The target is an AlpA family phage regulatory protein from Aromatoleum aromaticum: MSSSATTHAIELGTVKDVAAILTIHEKTVWRWMREDDTFPRQIRLSSACSRWDLNAVRAWIAGRVEVQQ

The starting binder is an antibody Fv with a heavy and a light chain: VH: QVQLVESGGGLVQPGGSLRLSCAASGLTLSDYYMNWVRQAPGKGLEWVSVITLRGTTTYADSVKGRFTISRHNSKNTLYLEMNSLRPEDTAVYYCARENDMRFTGMDVWGQGTTVTVSS VL: DIQLTQSPSSLSASVGDRVTITCQASQDISSYLNWYQQKPGKAPKLLIYDASKLYTGVPSRFSASGSGTDFTFTISSLQPEDIATYYCQHDGYGPPFKYTFGGGTKVEIK

This is the structural model for those sequences.
């Protein structure tokens, strides 16, 4: 129950995790990353290993909901 | 009817240039990812390039720096500008629509146009 | 870059035979793989997308499966009109956003 120690734990996820959070197809994650300048950028751990900051993904969708309301 | 028709192929010497066209009817090109795919005589299919909805382009390493994919939205036409042509660029060139909203791959193809690079 | 290796490069079979073609990717490509049919003198036709999904209008004798690096394409009962070359293709939706075709498998009737 540490309220003062609640930090932004680094939470990295795959394209599948991003797709699940946003309830979209995996390939839509790649398309938005490629074509939407506001979408969170991948973190390339290697040429074959891409991850996302899942907190950034959640913040991104939360911001879009506020604007449209 | 949805149709893609390539044109502009021909015989060219090494080092030469050609521009291929792909005219679309029954579909709006800017709604889809559009691809060029080539096939050398007696050989398999080789992807060449793609242009996205926003105009972002990607190229196969074998053509990067020499080929340019583009489109003209009001003419509903896709282009492939080919420079510094080499004998290994000899092929039938296809344009193909990729339905990126349903992720079905290249589901509409043209009949191809032939490029021959030889001295 | 991703390489796709198809096996066999060619095969000959009788009408009614079960035909199996494999495609092996040089690295994990999830389910990002399609299958195409190309008849002599014609443009390719899409048969299978997303590793296993049958494209609209494609006969049910065509099927495919796999994920990761190992993919299989099957014709359950070969028909005369199935004489063609078959290609697997990585659809390029992940980095580096490049597409790759396998080398093709030529299928003939005995």
């Amino acid at each position: 129950m540490s309220s003062s120690a609640t930090t932004h734990a680094i939470e990295l996820g795959t394209v599948k995790d991003v797709a699940a959070i946003l309830t979209i197809h995996e390939k839509t994650v790649w398309r938005w990353m490629r074509e939407d300048d506001t979408f969170p950028r991948q973190i390339r751990l290697s040429s074959a290993c891409s991850r996302w900051d899942l907190n950034a993904v959640r913040a991104w969708i939360a911001g879009r909901v506020e604007v449209q309301q | 009817q949805v149709q893609l028709v390539e044109s502009g192929g021909g015989l060219v010497q090494p080092g030469g240039s050609l521009r291929l066209s792909c005219a679309a009817s029954g579909l709006t090109l800017s709604d889809y990812y559009m691809n060029w795919v080539r096939q050398a005589p007696g050989k398999g299919l080789e992807w060449v390039s793609v242009i996205t909805l926003r105009g972002t382009t990607t190229y196969a390493d074998s053509v990067k720096g020499r080929f340019t994919i583009s489109r003209h939205n009001s003419k509903n036409t896709l282009y492939l500008e080919m420079n510094s042509l080499r004998p290994e660029d000899t092929a039938v060139y296809y344009c193909a629509r990729e339905n990126d909203m349903r992720f079905t791959g290249m589901d509409v193809w043209g009949q191809g146009t032939t490029v021959t690079v030889s001295s | 870059d991703i390489q796709l290796t198809q096996s066999p490069s060619s095969l000959s079979a009788s009408v009614g035979d079960r035909v199996t073609i494999t495609c092996q990717a040089s690295q994990d490509i999830s389910s990002y793989l399609n299958w195409y049919q190309q008849k002599p003198g014609k443009a390719p036709k899409l048969l299978i997308y997303d590793a296993s999904k049958l494209y609209t209008g494609v006969p049910s004798r065509f099927s495919a499966s796999g994920s990761g690096t190992d993919f299989t394409f099957t014709i359950s009962s070969l028909q005369p009109e199935d004489i063609a070359t078959y290609y697997c293709q990585h659809d390029g939706y992940g980095p580096p956003f490049k597409y790759t075709f396998g080398g093709g498998t030529k299928v003939e009737i005995k």

The site centers on a target helix running from E26 to E35. The light chain surrounds target W30 with aromatic rings and pairs its own D50 and D91 with target K27. Heavy CDR-H3 meets target H25, K27, T28 and R31, while CDR-H1 and CDR-H2 cover the end bearing R34 and E35.

All structures and binding outcomes here come from computation, with no experiment behind them. Residues are numbered sequentially along each chain, not by an antibody scheme. Each round alters the template, meaning the best design so far, and is judged against it.

Round 1 combines light S30T and Y32S. Light S30 only grazes target K16 and E26, whereas light Y32 hydrogen-bonds to target E26 and W30 and lies against K27 and W30. The pair is predicted to be damaging, and no reliable bound arrangement emerges. Losing the well-connected tyrosine is the likelier cause, though the swaps are not tested separately.

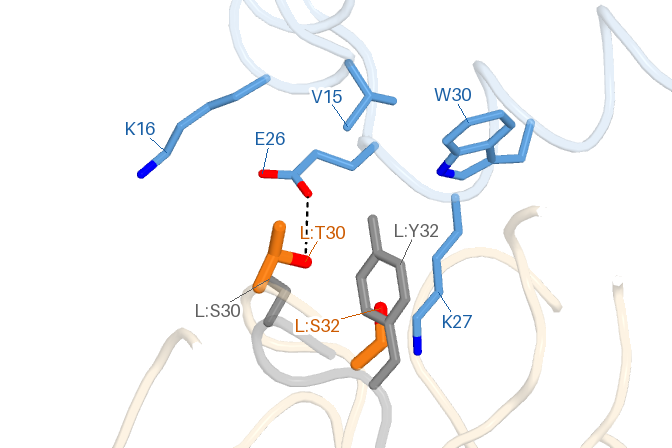
Light S30T and Y32S near target E26, K27 and W30, with old side chains in gray, new ones in orange and target residues in blue. The close-ups each come from a single predicted structure, whose polar contacts are dashed; the text counts only contacts that most of the models share.

Round 2 tries heavy L53Y in CDR-H2, where the leucine just brushes target E35. This swap is predicted to be damaging. The variant cannot be placed with confidence, so contacts offer no explanation, although a larger ring may fit the loop poorly.

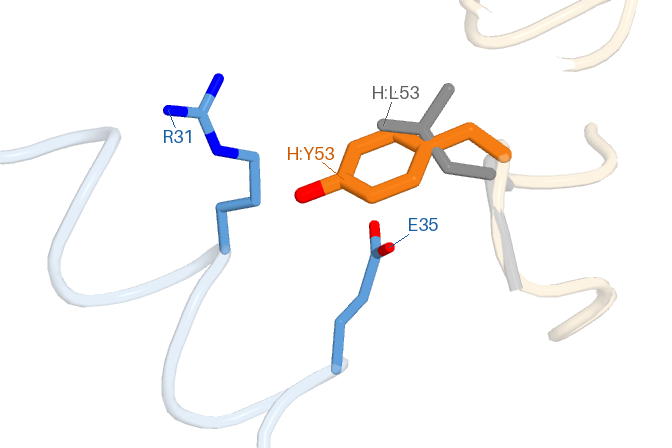
Heavy L53Y, overlaid on the template's pose, beside target R31 and E35.

In round 3, heavy F103L replaces a CDR-H3 ring that rests on target H25, K27 and T28. The change is predicted to be tolerated, with no real gain, so the template stays. Leucine keeps H25 and K27 but lets go of T28, while light S30 and D50 pick up hydrogen bonds to target E26 and H25, respectively. A bulky nonpolar side chain apparently can stand in for the ring.

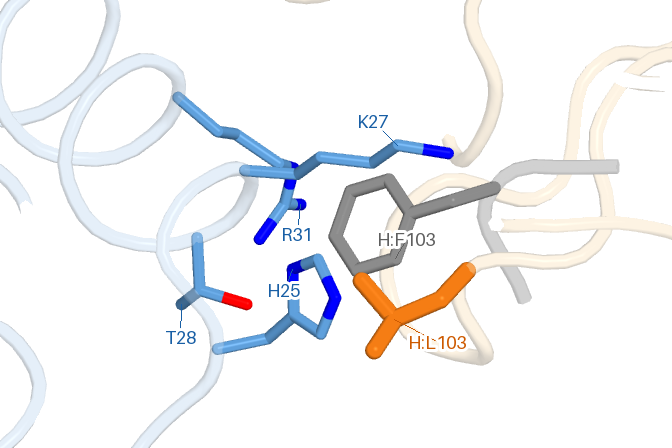
Heavy F103L with target H25, K27, T28 and R31.

Round 4 pairs heavy L53I, at the fringe of target E35, with heavy F103N, which removes the ring from target H25, K27 and T28. Together they are predicted to be damaging, and the binding geometry is uncertain. Small, polar asparagine may cover this patch poorly, but the isoleucine could share the blame.

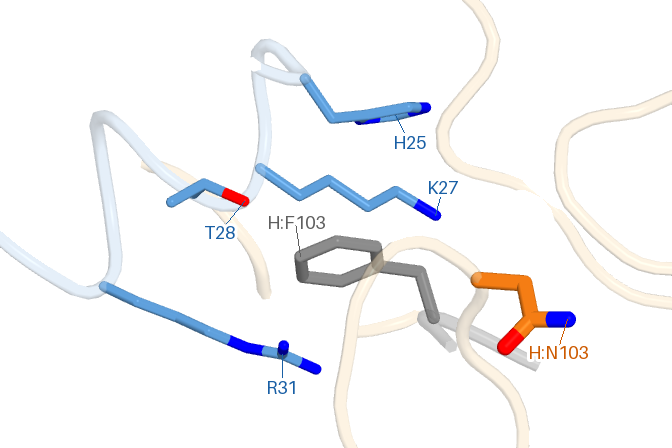
Heavy F103N among target H25, K27, T28 and R31.

Round 5 makes light P95V in CDR-L3, where proline sits against target W30. Valine is predicted to be tolerated, leaving the design about level, and is not kept. It only skims target R34 and S47, and nearby light F97 loses its packing with target W30 and M33. The contacts do not explain why these losses cost so little.

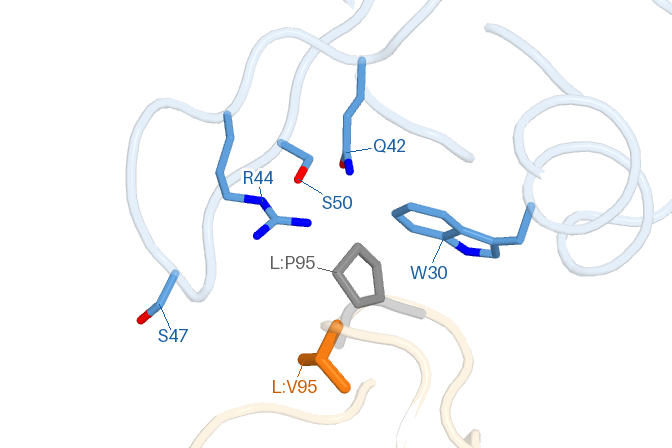
Light P95V near target W30, Q42, R44 and S47.

Round 6 introduces light F97G, removing a CDR-L3 ring that spans target W30, M33 and R34. The swap is predicted to be severely damaging. No dependable pose results, but glycine plausibly leaves this nonpolar surface uncovered and loosens the loop.

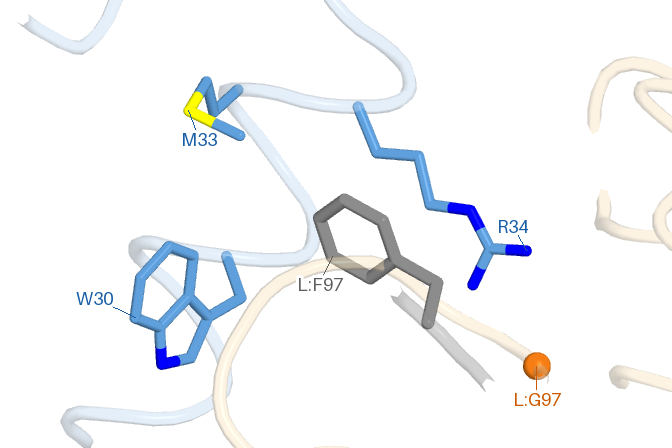
Light F97G, overlaid on the template's pose, with target W30, M33 and R34.

Round 7 tests heavy F103S by itself, again replacing the ring on target H25, K27 and T28. Serine is predicted to be damaging, and its contacts cannot be assigned reliably. Since leucine is tolerated, the likely problem is lost bulk rather than lost aromaticity.

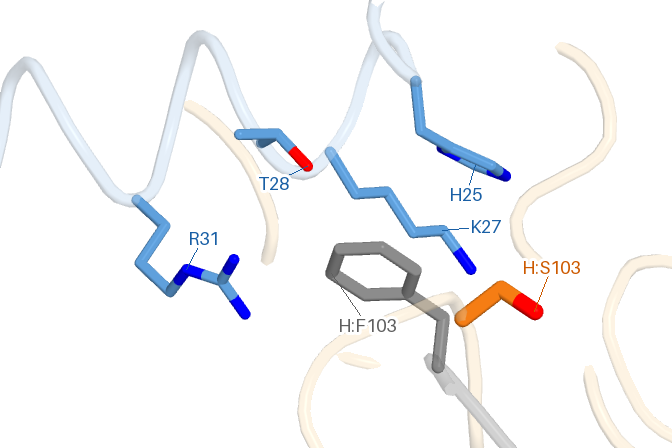
Heavy F103S, overlaid on the template's pose, with target H25, K27, T28 and R31.

Round 8 turns to heavy D100V in CDR-H3. The aspartate forms a salt bridge with target R31 and also hydrogen-bonds to it through its backbone. The swap is predicted to be advantageous and enters the template. Valine packs against R31 instead. An exposed salt bridge often barely repays the cost of shedding water, so nonpolar contact with arginine's long side chain may be worth more here.

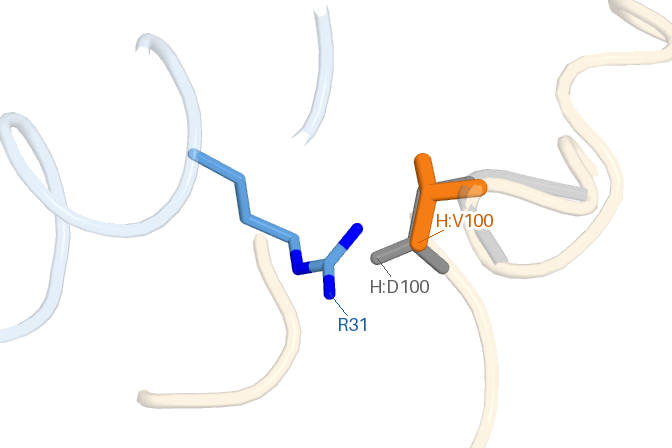
Heavy D100V beside target R31.

Round 9 brings together heavy T56I and F103Y. Heavy T56, in CDR-H2, scarcely reaches target R34, and heavy F103 in this template leans on target H25 and K27. The combination is predicted to be advantageous, and both swaps carry forward. Isoleucine settles against target R34 and E35. Tyrosine contacts target H25, K27, T28 and R31, hydrogen-bonding to R31 and to both the side chain and backbone of T28. Either set of new contacts could account for the gain.

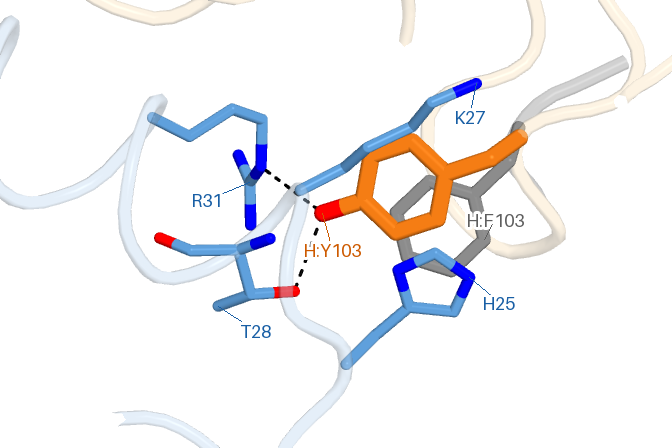
Heavy F103Y with target H25, K27, T28 and R31.

Round 10 applies heavy Y103S to that tyrosine, with its packing from target H25 to R31 and its bonds to T28 and R31. The result is predicted to be strongly damaging. Serine retains only the K27 contact, and heavy T52 stops packing against target E35. A hydroxyl seems of little use without a side chain long enough to cover the patch.

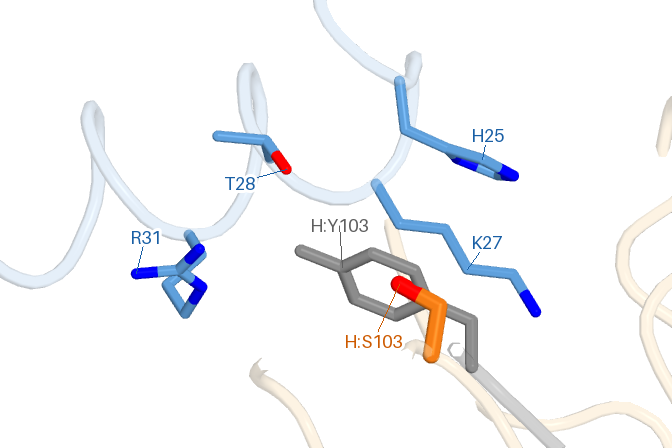
Heavy Y103S with target H25, K27, T28 and R31.

Round 11 makes light Y93W in CDR-L3, where tyrosine now lies across target K27, W30 and R31. Tryptophan is predicted to be advantageous and joins the template. It touches the same residues, while light D50 recovers its salt bridge to target K27 and heavy Y103 gives up packing with target R31. The broader ring probably covers W30 and the neighboring basic side chains more fully.

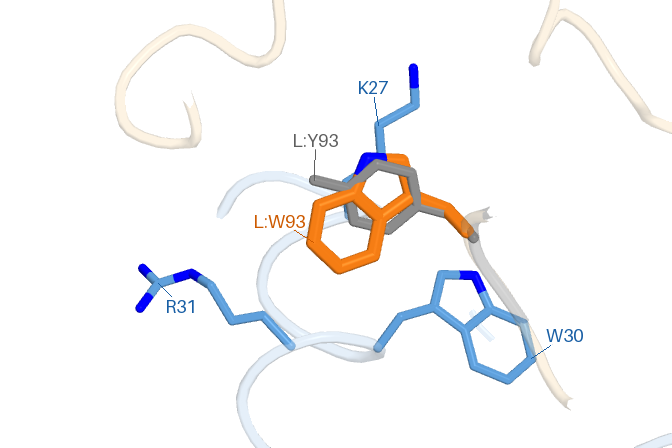
Light Y93W against target K27, W30 and R31.

Round 12 couples light W93Y with light F97P, changing the ring over target K27, W30 and R31 and the ring over W30, M33 and R34. This pairing is predicted to be severely damaging. Tyrosine merely grazes target R34, proline packs only there, and several heavy chain contacts shift. Neither position holds W30 any longer. Reverting light 93 alone would just undo the previous gain, so proline probably adds harm, perhaps by reshaping CDR-L3.

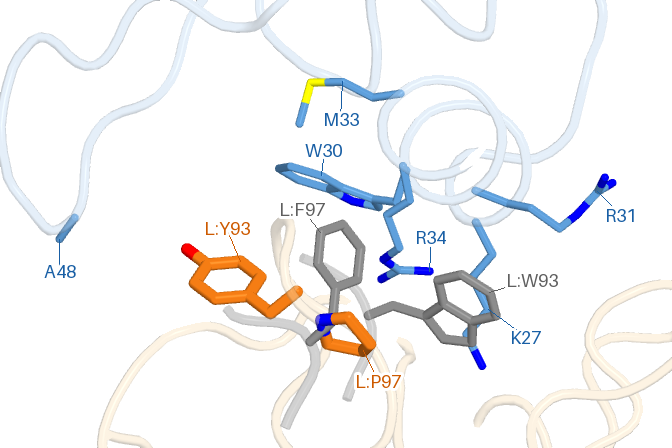
Light W93Y and F97P near target K27, W30, R31, M33 and R34.

In round 13, light W93D puts an acid in place of the ring covering target K27, W30 and R31. It is predicted to be strongly damaging. Aspartate touches only W30 and forms no salt bridge with either basic neighbor. Heavy I56 also loses target E35, and heavy Y103 loosens on target T28, suggesting that the disturbance spreads across the interface.

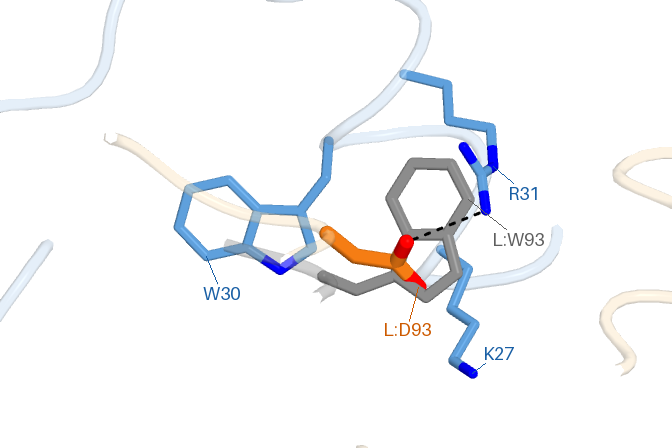
Light W93D with target K27, W30 and R31.

Round 14 tries the longer acid, light W93E, where the ring meets the same target K27, W30 and R31. Glutamate is also predicted to be strongly damaging. It contacts only K27, and the same heavy chain contacts fall away. This position appears to need a broad surface more than a complementary charge.

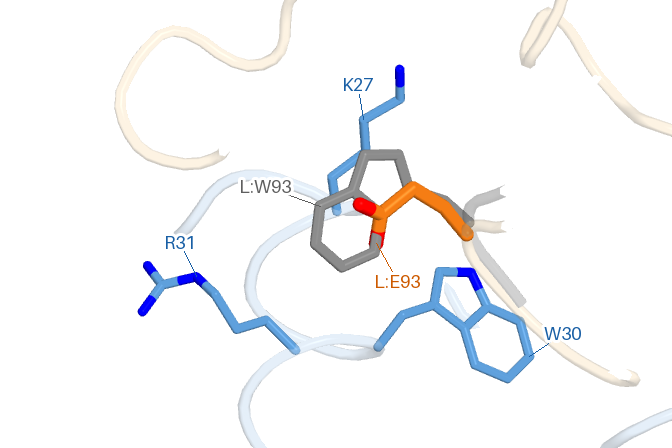
Light W93E with target K27, W30 and R31.

Round 15 makes heavy Y103F, removing the hydroxyl from a tyrosine that rests on target H25, K27 and T28 and hydrogen-bonds to T28 and R31. The swap is predicted to be tolerated, with essentially no change, and the template keeps tyrosine. Phenylalanine preserves the packing without those bonds. Heavy V100 and M101 gain contacts with target R31, while heavy Y33, T52 and I56 lose some packing. The hydroxyl thus seems dispensable, hinting that heavy T56I contributes to the gain in round 9, although it is never tested alone.

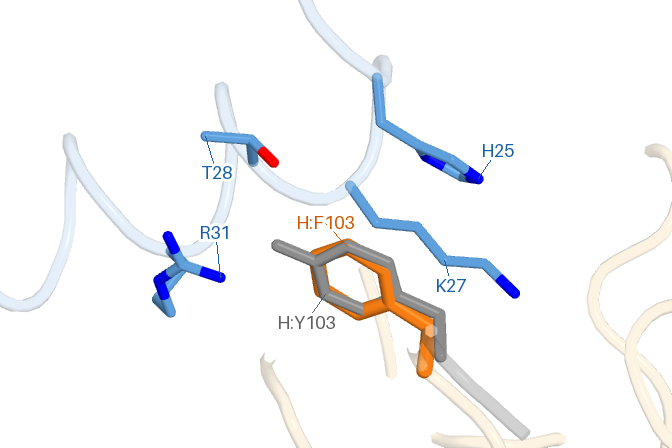
Heavy Y103F with target H25, K27, T28 and R31.

The best design overall carries heavy T56I, D100V and F103Y with light Y93W: VH: QVQLVESGGGLVQPGGSLRLSCAASGLTLSDYYMNWVRQAPGKGLEWVSVITLRGITTYADSVKGRFTISRHNSKNTLYLEMNSLRPEDTAVYYCARENVMRYTGMDVWGQGTTVTVSS VL: DIQLTQSPSSLSASVGDRVTITCQASQDISSYLNWYQQKPGKAPKLLIYDASKLYTGVPSRFSASGSGTDFTFTISSLQPEDIATYYCQHDGWGPPFKYTFGGGTKVEIK

It is predicted to be far better than the starting antibody, with moderate confidence in the modelled interface.

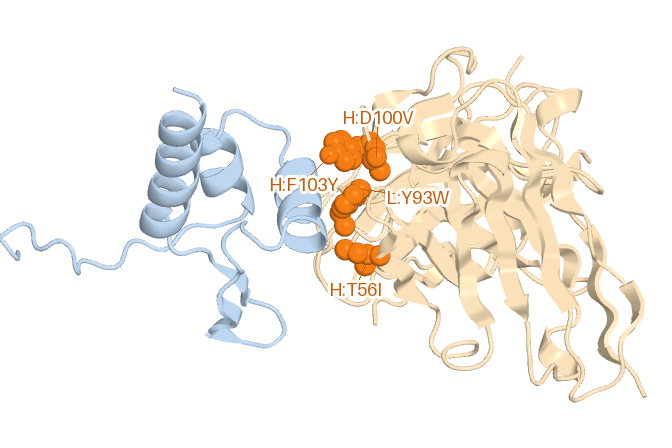
The whole final complex, with the target in pale blue, the binder in pale orange and side chains that differ from the start as orange spheres.

The predictions favor a binder that covers this helix with large, mostly nonpolar side chains, even where the target is charged. Around target W30, that means tryptophan at light 93, phenylalanine at light 97 and probably tyrosine at light 32. Heavy 103 needs bulk over target H25 and K27, which tyrosine, phenylalanine or leucine can supply. Valine is preferred to aspartate at heavy 100 against target R31, and isoleucine at heavy 56 plausibly helps at target R34 and E35. Polar contacts frame this packing, though no swap tests them directly: light D50 and D91 pair with target K27, and heavy Y33, T52, R54 and T58 hydrogen-bond to target R34 or E35. The predictions argue against acids at light 93, glycine and probably proline at light 97, small polar residues at heavy 103, and tyrosine at heavy 53.